Holding on to this TerB family tellurite resistance protein from Chitinophagaceae is a problem of mixed chemistry. The site is mostly helical, with hydrophobic side chains lying among charged and polar ones, and a binder has to cover the former while accommodating the latter. Every structure and outcome here comes from a prediction model's reading of the interface, and none was measured at the bench.

The target sequence is: MEQTLHNLLNPDQKAAILTVLKWVGLWVAMDVCDGAELGSNSAALLNRTASFLKFDPSSRLLKIYEQEDAEELLFDTLNTIPDVVKPWFVVESYLMLSSEGTITERAMNIALSYFEKFGITQANYLEIVQAAYIATGDS

The starting design, a 79-residue minibinder, is: MSELFKLIAIAIKMSIGGKEEDYEKVYSKEEIEKAKKLLKEDPIVKEIGEYLEKNKDEYKSYASKKLGKEGYEIAKKLQ

This is the structural model for those sequences.
């Protein structure tokens, strides 16, 4: 079988990834937009990411992972994702953090805490954030 | 985290853009060449790299020099 990202990840893993991205976006909405719903850029990014994963964002599975009592399941699932996916996931979360124009300290702290729960240390996350400078030509 | 994680991270960043000479200031030539090899030969890394390159203007727009600097400064404070 030809290996693709869609076939590499199962629906639970995709739902867990999208849940974390949505949670980051909601913290951004609260901090940057004074809102309780995703900002337009954050929502567009979440939908594009779901499309890339070939995952229906209206899926009941996503609602299951978003529940308060599902946090242990969420991070248990995230601990099963293949390592090859993790740097991309960091990039997507960083893009979500910045999606509404500025990155707040609270939203950044929360994203770091989420990623640490499935084995991405703060140092690993920060190395990718540092390279965003390289990609934009600002070092 | 593993050496593989680092190489994939380099590959993914290079897919967004930037000059190779700027990456050489931070990573060894060996690391950059291994990352290029992953982009070419690993079907998952290649698929992700193509996705990032296809959307690179959005990544550059969100990760502008100011926003990238802000994120870096926040991350430094958290050290």
């Amino acid at each position: 079988m030809e290996q693709t990202l869609h076939n590499l990840l199962n629906p639970d893993q995709k739902a867990a990834i999208l849940t974390v991205l949505k949670w980051v976006g909601l913290w951004v909405a609260m901090d940057v937009c004074d809102g309780a719903e995703l900002g337009s850029n954050s929502a567009a990014l979440l939908n594009r990411t779901a499309s890339f994963l070939k995952f229906d964002p209206s899926s009941r599975l996503l609602k299951i992972y978003e529940q308060e009592d599902a946090e242990e399941l969420l991070f248990d699932t995230l601990n099963t994702i293949p390592d090859v996916v993790k740097p991309w996931f960091v990039v997507e979360s960083y893009l979500m953090l910045s999606s509404e124009g500025t990155i707040t300290e609270r939203a950044m702290n929360i994203a770091l805490s989420y990623f640490e729960k499935f084995g991405i240390t703060q140092a690993n996350y920060l190395e990718i954030v540092q390279a965003a400078y390289i990609a934009t030509g600002d070092s | 985290m593993s050496e593989l994680f680092k190489l994939i991270a380099i590959a993914i960043k290079m897919s967004i853009g930037g000059k190779e000479e700027d990456y050489e200031k931070v990573y060894s030539k060996e690391e950059i060449e291994k990352a290029k090899k992953l982009l070419k030969e690993d079907p998952i890394v290649k698929e992700i790299g193509e996705y990032l390159e296809k959307n690179k203007d959005e990544y550059k727009s969100y990760a502008s020099k100011k926003l990238g600097k802000e994120g870096y400064e926040i991350a430094k404070k958290l050290q």

It meets the target mainly through helices 1, 4 and 5. Each mutant is made from the best design so far and compared with it.

L67S leaves predicted affinity unchanged. Either residue, in binder helix 5, hydrogen-bonds to target Tyr94 through its backbone, which may explain the tolerance. The start stays.

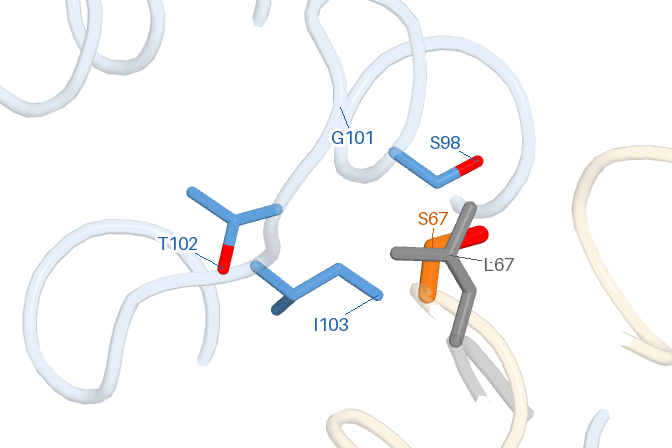
L67S near target Ser98, Gly101, Thr102 and Ile103, with the old side chain gray, the new one orange and target residues blue. Each close-up shows one of several predicted models, with close polar atoms joined by dashes; the text counts only contacts that most of the models share.

With G71L, predicted affinity holds level. Leucine in helix 5 rests against target Tyr94 and Val129, where glycine made little contact, but binder Lys69 leaves target Tyr133. The swap is set aside.

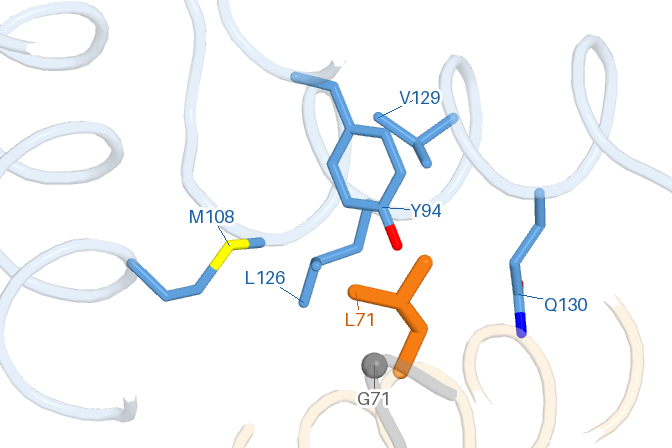
G71L beside target Tyr94, Met108 and Val129, with the old binder overlaid on the new pose.

E47M brings a predicted loss and is dropped. In helix 4, methionine still lies against target Leu5 and Phe52 and adds Thr4, but gives up glutamate's hydrogen bond to the Leu5 backbone. That backbone probably needs a polar partner.

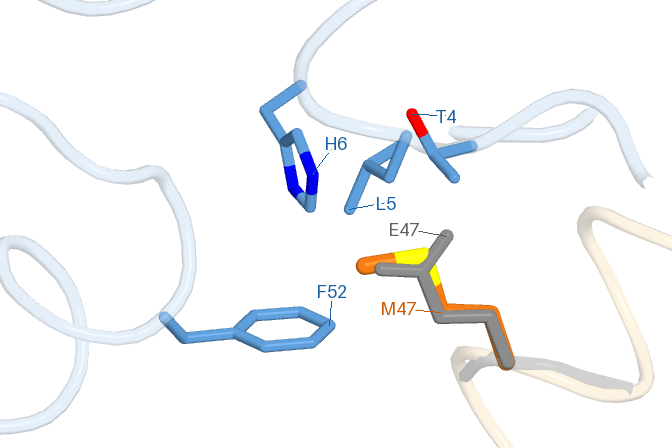
E47M with target Thr4, Leu5, His6 and Phe52.

G68S/E73A makes no predicted difference and is not kept. In helix 5, serine settles against target Tyr133, which glycine only brushed, while position 73 has no lasting contact either way.

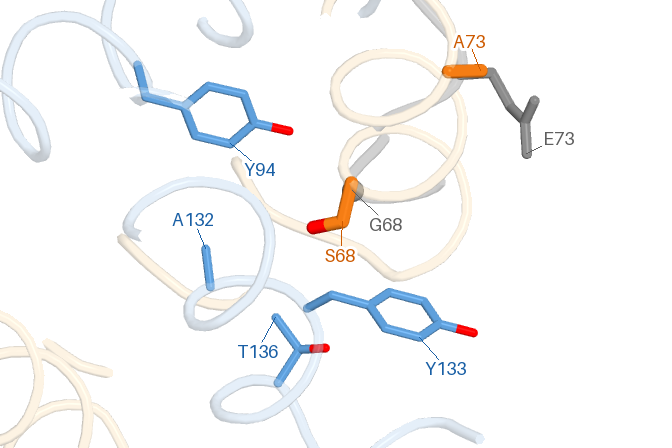
G68S/E73A with target Tyr94, Ala132, Tyr133 and Thr136.

Predicted affinity falls with Y59L/I74R. Binder Tyr59, in helix 4, hydrogen-bonded to target Arg48 and Glu92 and covered Val91 and Leu95; leucine retains only Leu95. In helix 5, Arg74 bonds to the backbone of target Ile103 but gives up isoleucine's contact with Met108. Either swap could be responsible, and both are discarded.

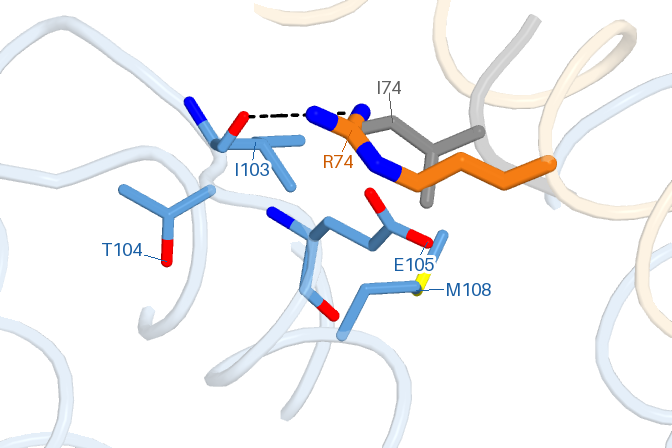
I74R with target Ile103, Thr104, Glu105 and Met108.

Y51I/Y59K gives a large predicted loss and is rejected. Both helix 4 tyrosines bonded to target Arg48. Now Ile51 touches only target Phe52, and Lys59 just grazes target Tyr133. Removing both bonding partners together may be the cost.

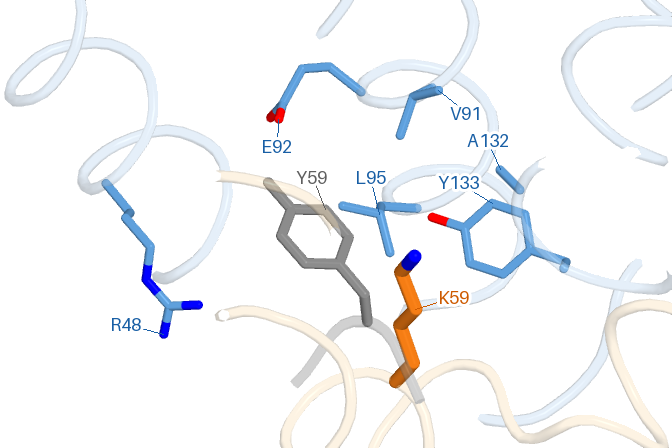
Y59K with target Arg48, Val91, Glu92 and Leu95.

For K13G/G71L, predicted affinity rises. Glycine in helix 1 largely gives up lysine's contact with target Ala131, and binder Tyr23 gains a hydrogen bond to that alanine's backbone. Binder Leu71 nestles among target Tyr94, Ile103, Met108 and Val129. Since G71L alone was neutral, removing the lysine seems to matter, perhaps by making room, though it may need the leucine too. This becomes the best design so far.

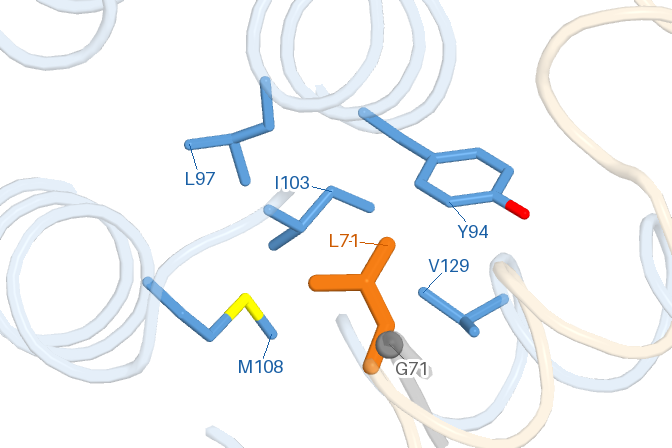
G71L among target Tyr94, Leu97, Ile103, Met108 and Val129.

F5W has no net predicted effect. The larger ring in helix 1 keeps phenylalanine's contacts with target Lys86, Pro87, Val90, Asn124 and Ile128 and reaches Ile120, while binder Leu4 leaves target Asp83. Phenylalanine stays.

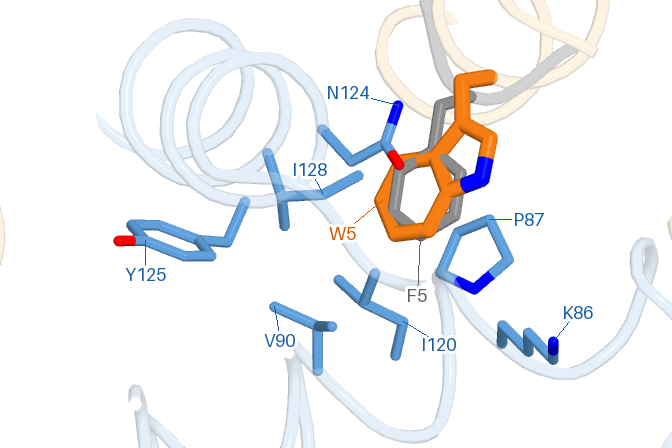
F5W with target Lys86, Pro87, Val90, Ile120 and Ile128.

A predicted loss follows Y23D/Y59K/Y62W, so none is retained. Asp23, in helix 2, lacks tyrosine's bond to the backbone of target Ala131. Binder Lys59 and Trp62 make no steady contact, abandoning the target surface around Leu95. The blame cannot be divided among them.

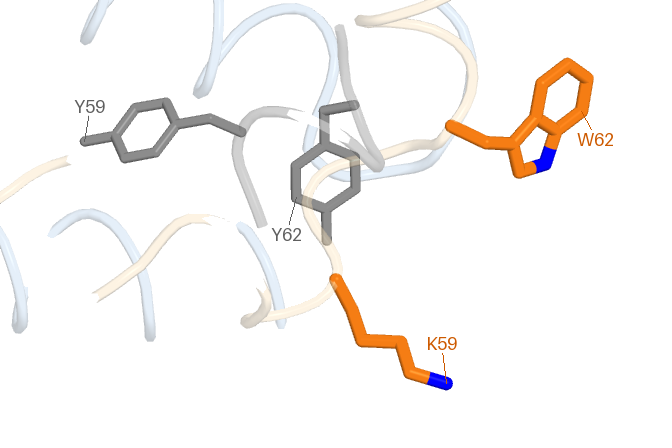
Y62W and Y59K, with the old binder overlaid on the new pose and no target residue near enough to draw.

A9D/K25R/L78A lowers predicted affinity and is dropped. Asp9 brings a charge against hydrophobic target Ile128 and Ala131, plausibly a poor match. In helix 5, Ala78 loses leucine's contact with target Asn109, while position 25 in helix 2 goes from marginal contact to none.

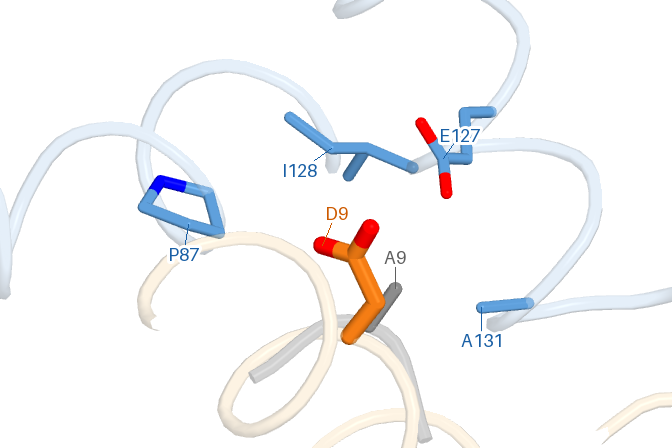
A9D with target Pro87, Glu127, Ile128 and Ala131.

I44T is neutral in the prediction. Threonine in helix 4 still touches target Leu5, Leu8 and Val84, and hydrogen bonds to the Gln3 backbone may offset its smaller hydrophobic surface. Isoleucine remains.

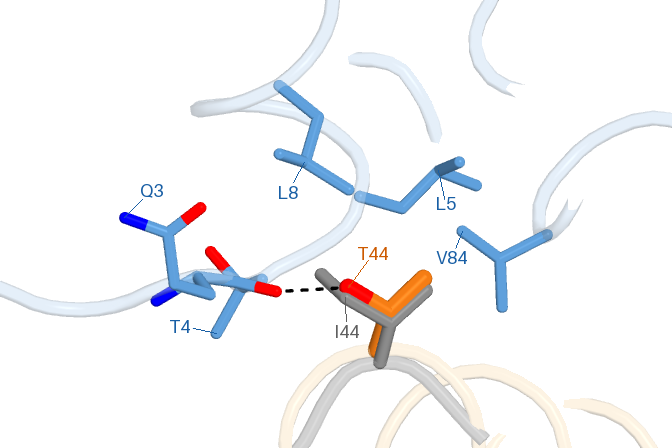
I44T with target Gln3, Thr4, Leu5, Leu8 and Val84.

Predicted affinity barely moves with Y51V, which is not adopted. Valine keeps contact with target Phe52 and loses the bond to Arg48, so that bond appears dispensable, at least with binder Tyr59 present.

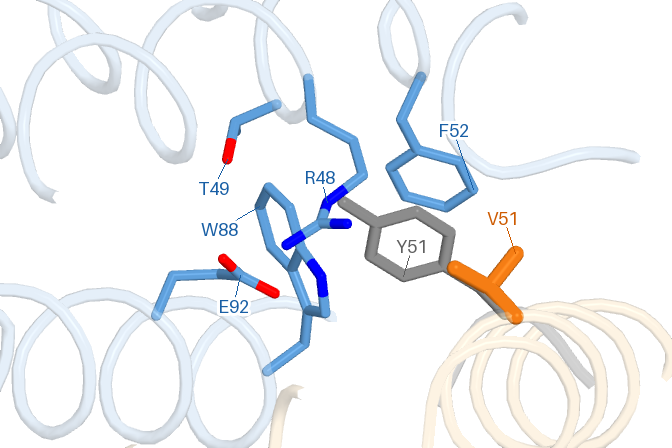
Y51V with target Arg48, Phe52 and Trp88.

S64I/K65D/K69I comes out level in predicted affinity. Along helix 5, Ile64 gains contact with target Thr136, and Ile69 lies on target Tyr133 as lysine did. Asp65 trades target Thr136 and Asp138 for hydrogen bonds to Thr102 and the Ile103 backbone. Nothing carries forward.

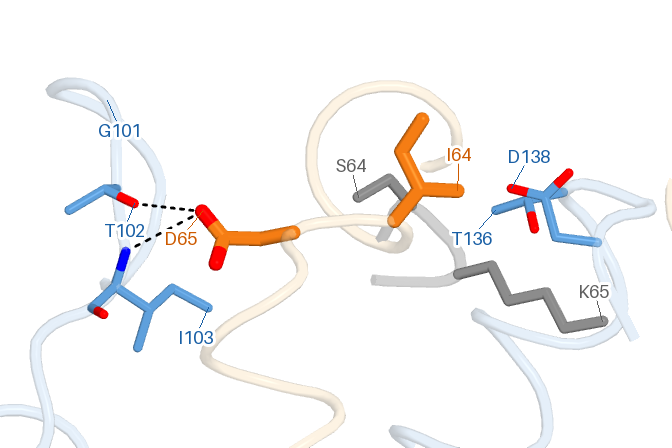
K65D and S64I with target Thr102, Ile103, Thr136 and Asp138, the old binder overlaid on the new pose.

Y59H yields neither a predicted gain nor a loss. Histidine gives up the bonds to target Arg48 and Glu92, but stays on Leu95 and bonds to Tyr133. A polar ring may therefore suffice here, although tyrosine is retained.

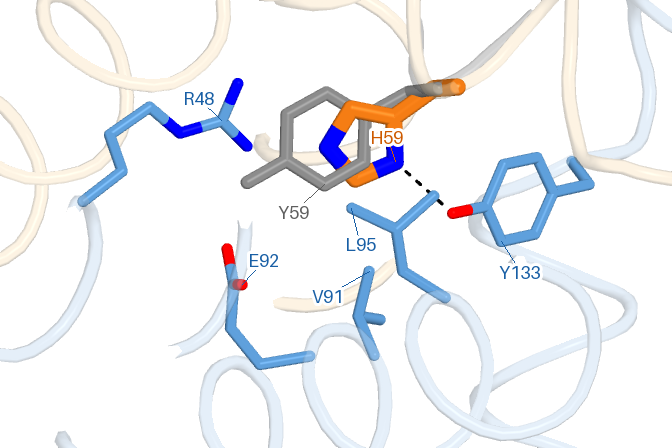
Y59H with target Arg48, Glu92, Leu95 and Tyr133.

I74R on its own gives a predicted gain and joins the best design so far. Isoleucine lay against target Glu105, whereas arginine hydrogen-bonds to Asn109 and touches Leu126. A long polar side chain seems to suit this spot. The earlier loss with Y59L may reflect that partner swap, or arginine's different placement before K13G/G71L.

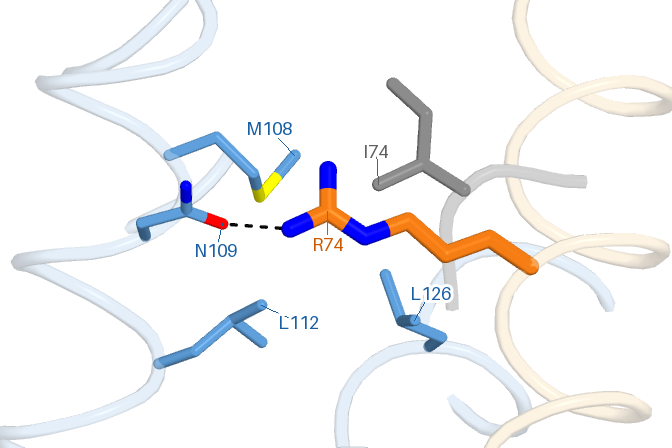
I74R with target Met108, Asn109, Leu112 and Leu126, the old binder overlaid on the new pose.

With F5W/Y51F/G68F, predicted affinity rises, and all three are carried forward. Binder Trp5 adds target Val90, Ile120 and Asn124. Binder Phe51 loses its hydrogen bond but still lies on target Arg48 and Phe52. Where glycine had no steady contact, binder Phe68 spans target Tyr94, Val129, Ala132, Tyr133 and Thr136. Covering that largely hydrophobic patch is an attractive explanation, especially as F5W was neutral earlier, but no mutant isolates it.

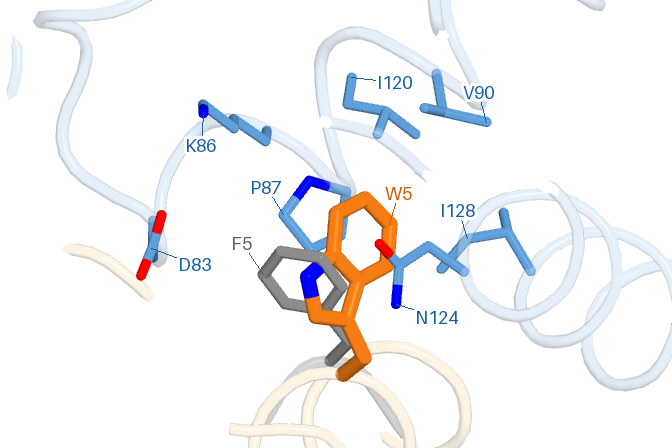
F5W with target Lys86, Pro87, Val90, Ile120 and Asn124.

I44V/L71F registers a predicted loss and is discarded. Binder Val44 keeps target Leu5, Leu8 and Val84 but loses Gln3 and Thr4. Binder Phe71 leaves target Tyr94 for Leu112 and Leu126. The ring may fit less well than leucine, or valine may lack the compensating bonds that threonine made.

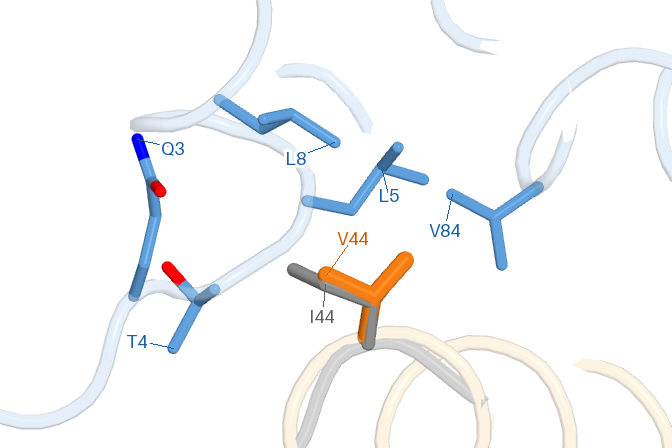
I44V with target Gln3, Thr4, Leu5, Leu8 and Val84.

Predicted affinity falls sharply with A9L, so alanine stays. Leucine adds target Pro87 to Glu127 and Ile128, yet binder Leu4, Trp5 and Lys6 lose target Asp83, Val90 and Glu127, respectively. The extra bulk probably displaces helix 1, which would also fit the loss in the mutant containing A9D.

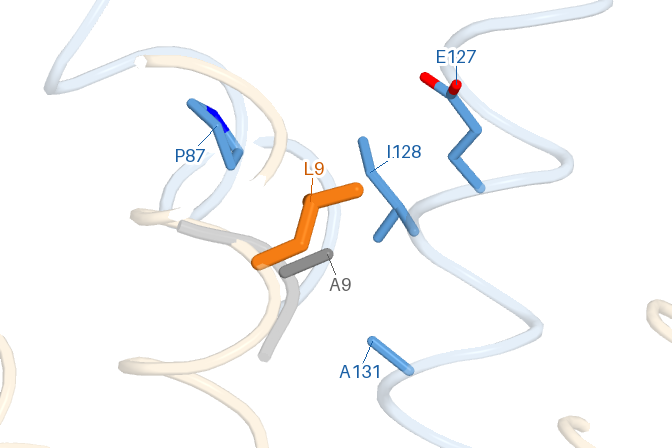
A9L with target Pro87, Glu127, Ile128 and Ala131.

The best design overall carries F5W/K13G/Y51F/G68F/G71L/I74R. It shows a large predicted gain over the start, and its interface is modelled with confidence.

Its sequence is: MSELWKLIAIAIGMSIGGKEEDYEKVYSKEEIEKAKKLLKEDPIVKEIGEFLEKNKDEYKSYASKKLFKELYERAKKLQ

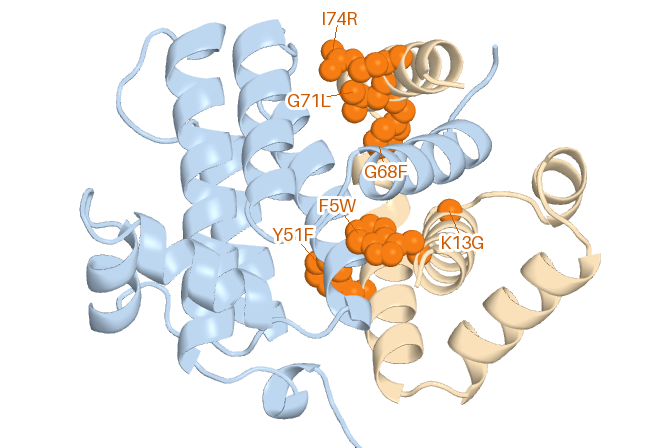
The final complex, with the target pale blue, the binder pale orange and side chains that differ from the start as orange spheres.

For this target, the predictions favor broad hydrophobic cover with well-placed polar partners. On binder helix 1, that means an aromatic ring at 5 and isoleucines at 8 and 12 around target Pro87, with small residues at 9 and 13. Nearby, binder Tyr23 bonds to the backbone of target Ala131.

On helix 4, they favor glutamate at 47 for the backbone of target Leu5, and a polar ring at 59 over target Leu95. Position 44 accepts isoleucine or threonine, and 51 can be hydrophobic without a hydroxyl.

On helix 5, the favored combination is phenylalanine at 68 and leucine at 71 against target Tyr94 and Val129. Arginine at 74 complements it, bonding to target Asn109 and forming a salt bridge with Glu105 in the final model.

The predictions argue against bulk at binder position 9 and methionine at 47. More tentatively, since these came with other swaps, they disfavor aspartate at 9 or 23, leucine or lysine at 59, and phenylalanine at 71.